# Nanobody mutations at the surface of a bacterial mRNA interferase

The surface this nanobody covers on a bacterial mRNA interferase is made of strands and adjoining loops, where arginines, serines and exposed backbone lie beside a hydrophobic leucine and tyrosine. All structures, and all gains, losses and neutral effects described here, are computed estimates rather than measurements.

Target sequence: MNAMTIRRWSIYRANLDPVIGSEQGKSRPVLVISEDAINDLLNIVNVIPITTRKPGRRVFPNEVLIPANNFGLASESIILCHQIRTLDKQRLSSLYGAVTDSGKQVEVLDALCFQLGIDRA

Starting nanobody: EVQLQESGGGLVQAGGSLRLSCAASGSISSEYSFGWYRQAPGKQREVVAVILSDGEEFYVDSVKGRFTISRDNAKNTVYLQMNSLKPEDTAVYYCNVVGGDGRGTEEWGKGTLVTVSS

In silico complex, binder last:
């Protein structure tokens, strides 16, 4: 159980199971994307799963690349913005790091808007 | 494969100090983060402090200014310096290490008991 205040842009370990089909499952790093005012108010958060990038794996407009050795992740990784989830805070455990770079944060927001068909002109 | 062993716990009077150590066996990357957690009787395990791979430190509010987390990457060891101890700090203290790839590595120690008498 995690007693720390959960902040937007932090990367935590979370248990995503159960899942079916193409849903991203298992315990893995997730990026907290919900606003901190909401994070403080509710027992749930919105998170985006992270996966390891395999060689040659294309990164699509609804995904964001994290280069190796950034934000608490040693391997090159992909933020899967098309797999956004709502989780109870009890599913979150260890803190890995945080996406502190504002440019990377904009990339995540753009990928989410792409996924949801939201125009961010 | 990483195994963690905590040490340094014991009985101490309020106002006293202890230094906990957590040695990791096996190979870990400097990109891994370490944390200290504690579990008091009848309560859920709570985070105490985390030190990220870039050296950034996080503390729960109840220990800020009193506890300091540090790491020695050459020894694969993380420390928790606990000053101005209070009876409320009585708990089993666990260390963990997290990091790696998009699957996420997480390993926990077995814990060390800290008892703070009033």
């Amino acid at each position: 159980m995690n007693a720390m205040t959960i902040r937007r842009w932090s990367i935590y370990r979370a248990n995503l199971d159960p899942v079916i089909g193409s849903e991203q499952g298992k315990s893995r790093p997730v990026l907290v994307i919900s606003e901190d005012a909401i994070n403080d108010l509710l027992n749930i958060v919105n998170v985006i799963p992270i996966t390891t990038r395999k060689p040659g794996r294309r990164v699509f407009p609804n995904e964001v690349l994290i280069p190796a050795n950034n934000f608490g992740l040693a391997s090159e990784s992909i933020i899967l913005c098309h797999q956004i989830r709502t989780l109870d805070k009890q599913r979150l455990s260890s803190l890995y790091g945080a996406v502190t770079d504002s440019g990377k944060q904009v990339e995540v927001l753009d990928a989410l808007c792409f996924q949801l068909g939201i125009d961010r002109a | 494969e990483v195994q963690l062993q905590e040490s340094g716990g014991g009985l101490v009077q309020a106002g006293g100090s202890l230094r906990l150590s957590c040695a990791a066996s096996g190979s870990i990357s400097s990109e891994y983060s370490f944390g200290w957690y504690r579990q008091a009787p009848g309560k859920q395990r709570e985070v105490v402090a985390v030190i990220l791979s870039d050296g950034e430190e996080f503390y729960v509010d109840s220990v800020k200014g009193r506890f300091t987390i540090s790491r020695d990457n050459a020894k694969n060891t993380v420390y928790l310096q606990m000053n101005s101890l209070k009876p409320e700090d009585t708990a089993v203290y666990y260390c963990n290490v997290v990091g790696g790839d998009g699957r996420g590595t997480e390993e926990w120690g077995k814990g060390t008991l800290v008892t703070v008498s009033s």

Numbering is sequential along each chain and follows no antibody scheme. All mutations are in the binder, and each mutant is built from and compared with the current lead, initially the starting nanobody.

## Mutant 1

Ser33→Ala + Leu52→Ala + Gly104→Trp is predicted to diminish binding. In the current lead, Ser33 of CDR1 hydrogen-bonds to the backbone of target Tyr96, Leu52 of CDR2 rests against target Leu95 and Gly97, and the backbone of Gly104 in CDR3 bonds to target Arg13. The mutant cannot be placed reliably on the target. Lost polar contact, reduced packing or added bulk could each be responsible.

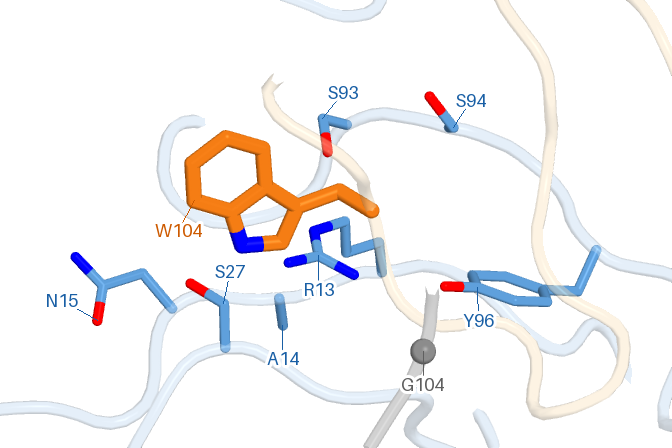
Gly104→Trp overlaid on the earlier pose near target Arg13 and Ser94, with the old residue gray, the new one orange and target residues blue. Each close-up shows one of several predicted models, with close polar atoms joined by dashes; the text goes by what most predictions agree on, which may be fewer bonds.

## Mutant 2

Asp101→Ala lowers predicted binding. This CDR3 aspartate only grazes target Pro29, Thr52, Leu73 and Ser75, yet the alanine mutant has no dependable pose. Such light contacts do not explain the loss.

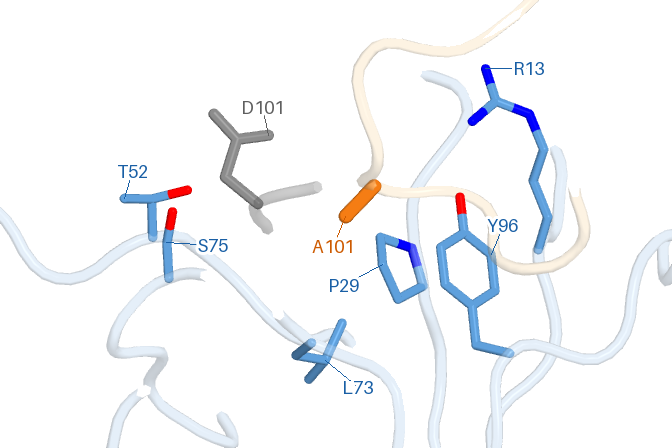
Asp101→Ala overlaid on the earlier pose near target Pro29, Thr52, Leu73 and Ser75.

## Mutant 3

With Glu106→Thr, binding is expected to diminish. Glu106 in CDR3 forms a salt bridge with target Arg13 and a hydrogen bond with target Ser94. Threonine is shorter and uncharged, so it probably cannot sustain this arrangement, and the mutant's placement is uncertain.

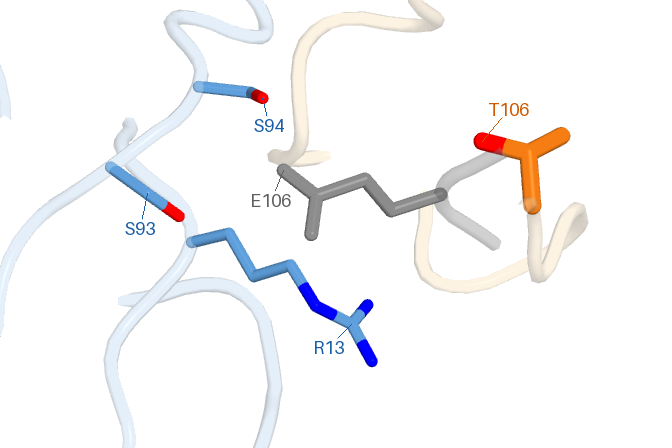
Glu106→Thr overlaid on the earlier pose near target Arg13, Ser93 and Ser94.

## Mutant 4

Val98→Arg is also predicted to diminish binding. Val98 in CDR3 nestles against target Ser94 and Tyr96, and no clear binding mode remains with arginine. A long, charged side chain may fit poorly in a space suited to compact valine.

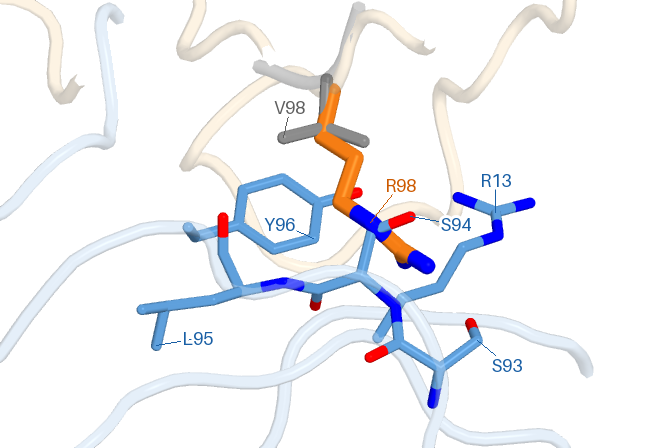
Val98→Arg overlaid on the earlier pose near target Arg13, Ser94 and Tyr96.

## Mutant 5

For Leu52→Gly + Gly102→Ala + Glu106→Tyr, the prediction is diminished binding. These mutations remove the side chain lying against target Leu95 and Gly97, add a methyl where CDR3 backbone bonds to target Arg28 and Thr52, and take away the charge paired with target Arg13. The resulting pose is unreliable, and the effects cannot be separated here.

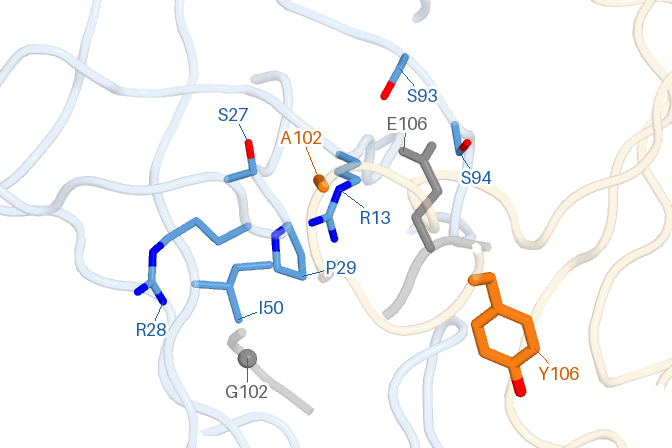
Gly102→Ala + Glu106→Tyr overlaid on the earlier pose near target Arg13, Arg28 and Ser94.

## Mutant 6

Val98→Leu reduces modelled binding. Leucine keeps the hydrophobic character of the contact with target Ser94 and Tyr96, but the mutant finds no convincing pose. Together with the arginine result, this suggests that size and shape matter here.

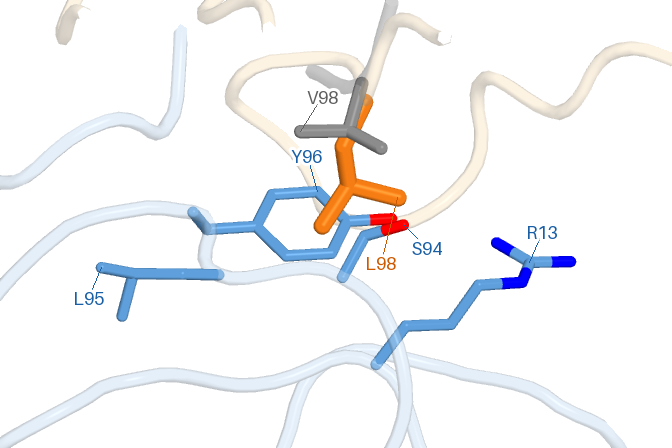
Val98→Leu overlaid on the earlier pose near target Ser94, Leu95 and Tyr96.

## Mutant 7

Ser29→Asn leaves predicted binding essentially unchanged. Neither side chain at this CDR1 position makes a persistent contact with the target, which probably explains the tolerance. The starting nanobody remains the current lead.

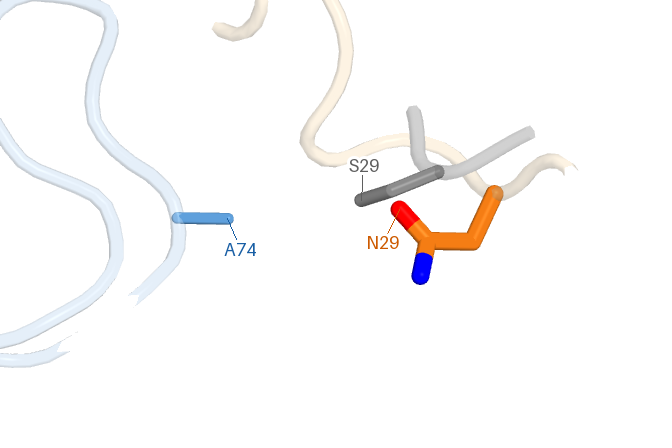
Ser29→Asn with target Ala74.

## Mutant 8

Binding is predicted to diminish with Ser33→Trp + Gly99→Ile + Gly104→Trp. Ser33 bonds to the backbone of target Tyr96, Gly99 in CDR3 brushes the same tyrosine, and Gly104 bonds to target Arg13. Enlarging all of them may crowd the interface, but the uncertain pose singles out none.

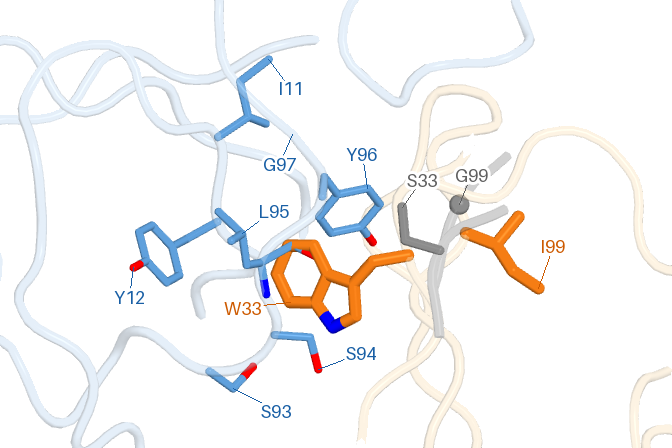
Ser33→Trp + Gly99→Ile overlaid on the earlier pose near target Leu95, Tyr96 and Gly97.

## Mutant 9

Gly104→Gln on its own is predicted to diminish binding. The glycine reaches target Arg13 through its backbone, which glutamine could in principle also do, yet the mutant is not reliably positioned. The loop may need glycine's small size or conformational freedom, a reading consistent with the tryptophan-containing mutants.

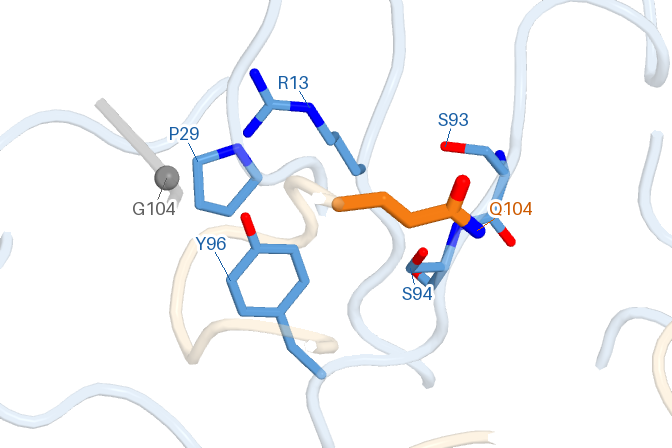
Gly104→Gln overlaid on the earlier pose near target Arg13, Pro29 and Tyr96.

## Mutant 10

Glu106→Tyr, now isolated, weakens predicted binding. Tyrosine can form hydrogen bonds but cannot replace the salt bridge to target Arg13, and its ring may fit badly beside target Ser94. As with threonine, no well-defined complex emerges.

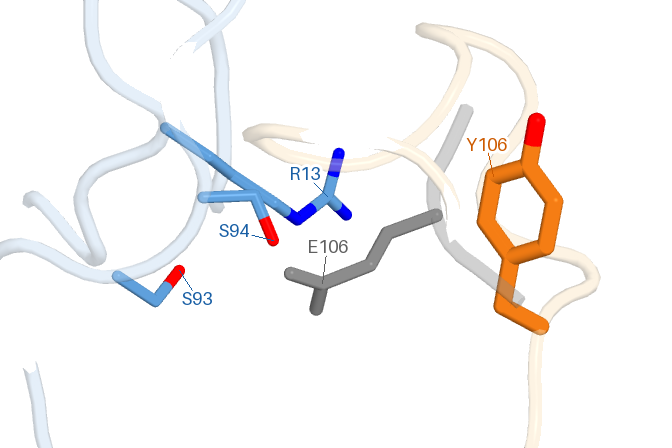
Glu106→Tyr overlaid on the earlier pose near target Arg13, Ser93 and Ser94.

## Mutant 11

Ser33→Val is predicted to boost binding greatly. The serine's hydrogen bond to the backbone of target Tyr96 gives way to nonpolar contact with target Gly72 and Tyr96. A small branched side chain apparently fills this space better than a hydroxyl does.

The surrounding interface also shifts. Binder framework Tyr37 gains a hydrogen bond to the backbone of target Leu95, and binder Leu52 reaches target Gly72. Binder Glu31 and Val47 lose contact with target Asn69 and Met4, respectively, and binder Gly102 loses its bond to target Arg28. This mutant becomes the current lead.

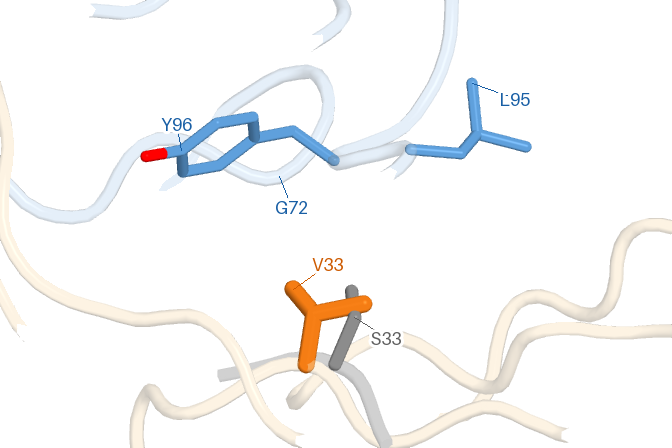
Ser33→Val with target Gly72, Leu95 and Tyr96.

## Mutant 12

Phe58→Tyr + Asp101→Tyr + Arg103→Gln is expected to boost binding. Tyr58 in CDR2 preserves the contact with target Leu95, while Tyr101 only skims target Ser75. In CDR3, Arg103 lay against the similarly charged target Lys26, whereas Gln103 bonds through its backbone to target Tyr96. Binder Gly102 also gains a backbone bond to target Ser75.

Relief of charge repulsion is a plausible contributor, although no mutation is tested alone. All three join Val33 in the current lead.

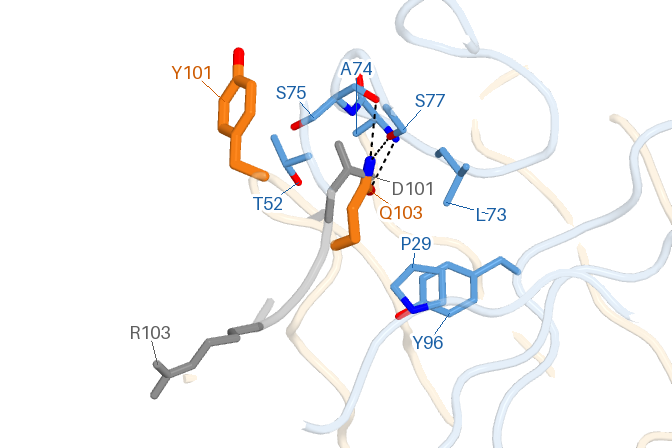
Asp101→Tyr + Arg103→Gln near target Thr52, Ser75 and Tyr96, with the old binder overlaid on the new pose.

## Mutant 13

A large drop in binding is predicted for Val33→Leu + Val50→Phe + Gln103→Thr. Val33 touches target Tyr96, Val50 in CDR2 touches target Leu95, and the Gln103 backbone bonds to target Tyr96. The mutant lacks a trustworthy pose. Larger replacements for the valines may overfill this patch, or threonine may disturb CDR3.

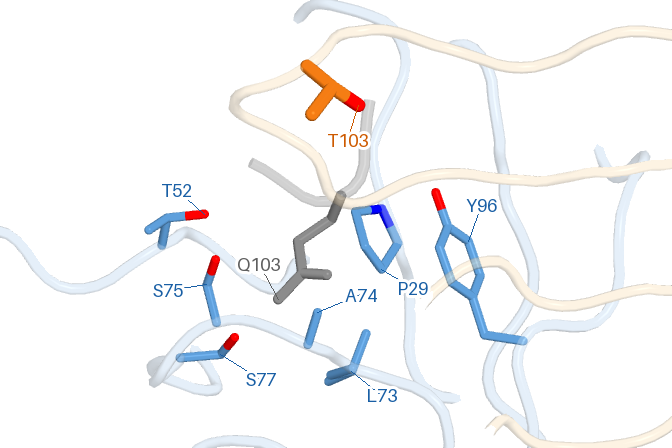
Gln103→Thr overlaid on the earlier pose near target Pro29, Ser75 and Tyr96.

## Mutant 14

Val98→Leu, repeated in the current lead, is predicted to diminish binding sharply. Leucine still meets target Ser94 and Tyr96, and binder Tyr101 gains contact with target Thr52. However, binder Gly102 loses its bond to target Ser75, and binder Glu106 its bond to the backbone of target Ser94. The larger side chain seems to displace neighbouring parts of CDR3.

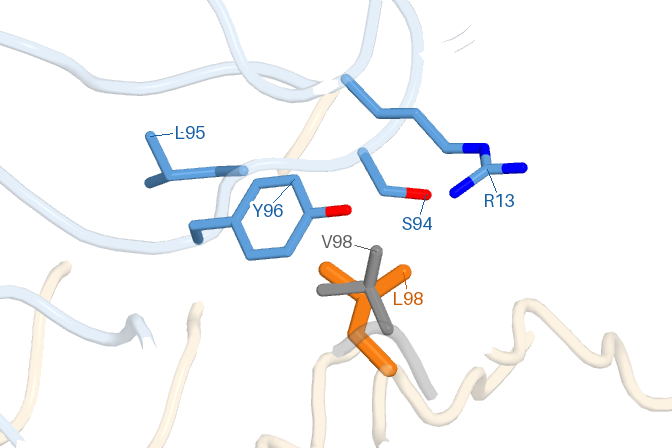
Val98→Leu with target Arg13, Ser94, Leu95 and Tyr96.

## Mutant 15

Tyr101→Arg greatly diminishes predicted binding. The tyrosine's faint contact with target Ser75 does not account for this, and the mutant's pose is too uncertain to interpret. Positive charge may be unwelcome on a loop facing target lysine and arginines, although the earlier alanine result shows that charge is not the whole story.

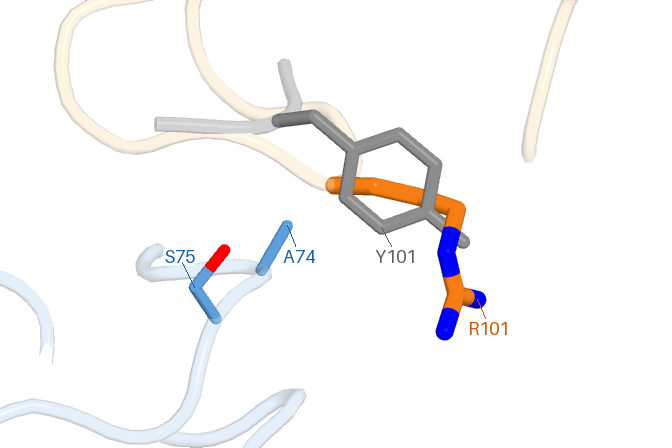
Tyr101→Arg with target Ala74 and Ser75.

## Mutant 16

With Asn96→Gly, modelled binding falls steeply. Binder Asn96, at the base of CDR3, hydrogen-bonds to target Ser94. Glycine removes that side chain and may also loosen the loop, either of which could explain why no reliable pose is found.

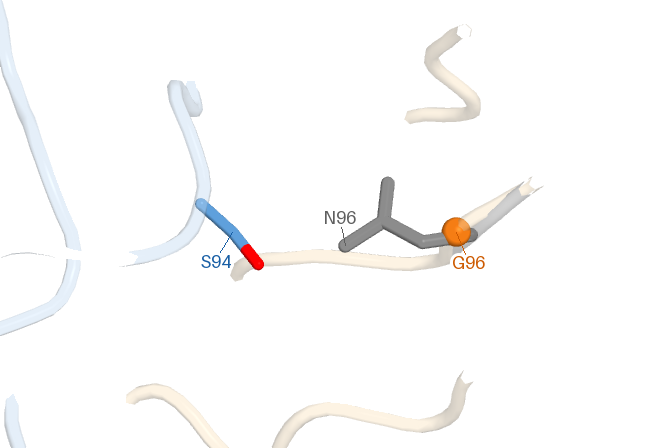
Asn96→Gly overlaid on the earlier pose near target Ser94.

## Mutant 17

Glu106→Asp is predicted to diminish binding substantially. In the current lead, the glutamate lies against target Arg13 and hydrogen-bonds to target Ser93 and Ser94, including the latter's backbone. Aspartate keeps the charge but is shorter by a methylene, and its placement is unresolved. Reach therefore appears to matter as well as charge.

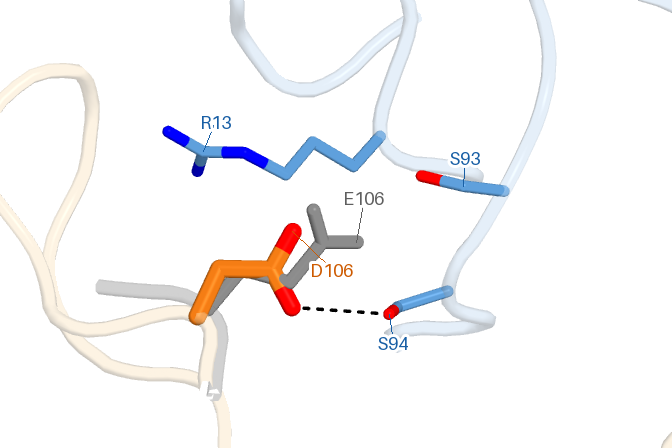
Glu106→Asp with target Arg13, Ser93 and Ser94.

## Mutant 18

Gly100→Leu brings a large predicted loss of binding. This CDR3 glycine scarcely meets target Ala74, whereas leucine presses against target Leu73, Ala74, Ser75 and Tyr96. Binder Gly99 gains a backbone bond to target Tyr96, but binder Gly102 loses its bond to target Ser75. The added contact may come at the cost of a favorable loop shape.

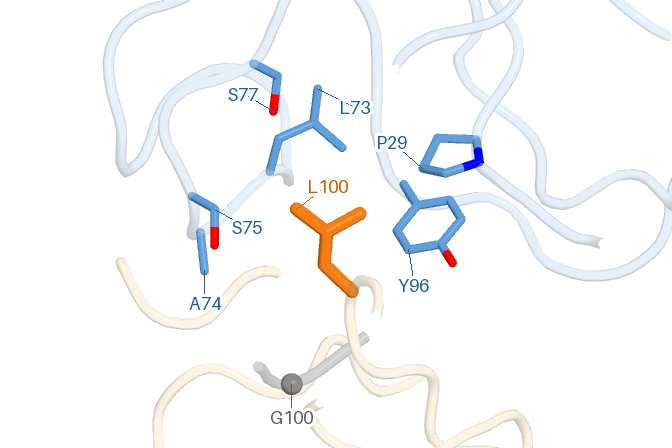
Gly100→Leu near target Leu73, Ala74, Ser75 and Tyr96, with the old binder overlaid on the new pose.

## Mutant 19

Gly102→Asp is predicted to boost binding. In place of the glycine's backbone bond to target Ser75, aspartate lies against target Lys26 and forms a salt bridge with target Arg28. Binder Leu52 also gains contact with target Phe71. A carboxylate complements this basic patch, which probably explains the gain, and the mutant becomes the current lead.

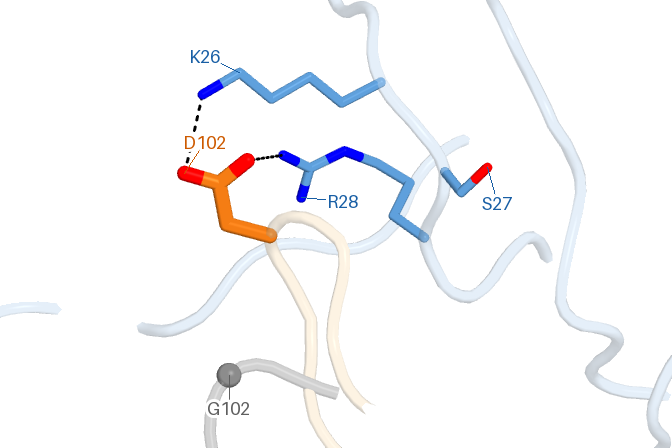
Gly102→Asp near target Lys26, Ser27 and Arg28, with the old binder overlaid on the new pose.

## The resulting design and what the target favors

The best design overall is mutant 19, which carries Ser33→Val + Phe58→Tyr + Asp101→Tyr + Gly102→Asp + Arg103→Gln. Its interface is modelled with confidence, and it is predicted to bind far better than the starting nanobody.

Final nanobody: EVQLQESGGGLVQAGGSLRLSCAASGSISSEYVFGWYRQAPGKQREVVAVILSDGEEYYVDSVKGRFTISRDNAKNTVYLQMNSLKPEDTAVYYCNVVGGYDQGTEEWGKGTLVTVSS

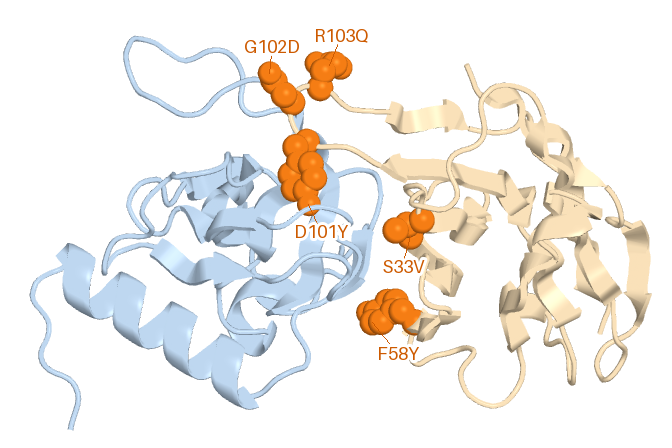
The whole final complex, with the target pale blue, the binder pale orange and side chains that differ from the start as orange spheres.

Around target Gly72, Ser94, Leu95 and Tyr96, the predictions favor compact hydrophobic side chains, especially valine at binder positions 33 and 98. Binder Val47, Val50 and Leu52 extend this packing across target Leu95, Phe71 and Gly72, while binder Tyr37 and Asn96 supply hydrogen bonds to target Leu95 and Ser94.

At the target's basic residues, the predictions favor well-placed acids. Binder Asp102 pairs with target Arg28, and binder Glu106 with target Arg13 while also reaching target Ser93 and Ser94. Binder framework Asp61 forms a further salt bridge with target Arg7. In the final model, binder Tyr101 settles among target Pro29, Ile50, Thr51, Thr52 and Leu73 and bonds to target Ser75 and Ser77, suggesting a place for a polar aromatic ring. Neutral binder Gln103 uses its backbone to engage target Arg13 and Ser27.

The predictions argue against enlarging binder Val98, Gly100 or Gly104, removing the Asn96 side chain, shortening or neutralizing Glu106, and placing arginine at position 101. They favor a CDR3 that keeps these glycines and brings negative charge to the target's arginines.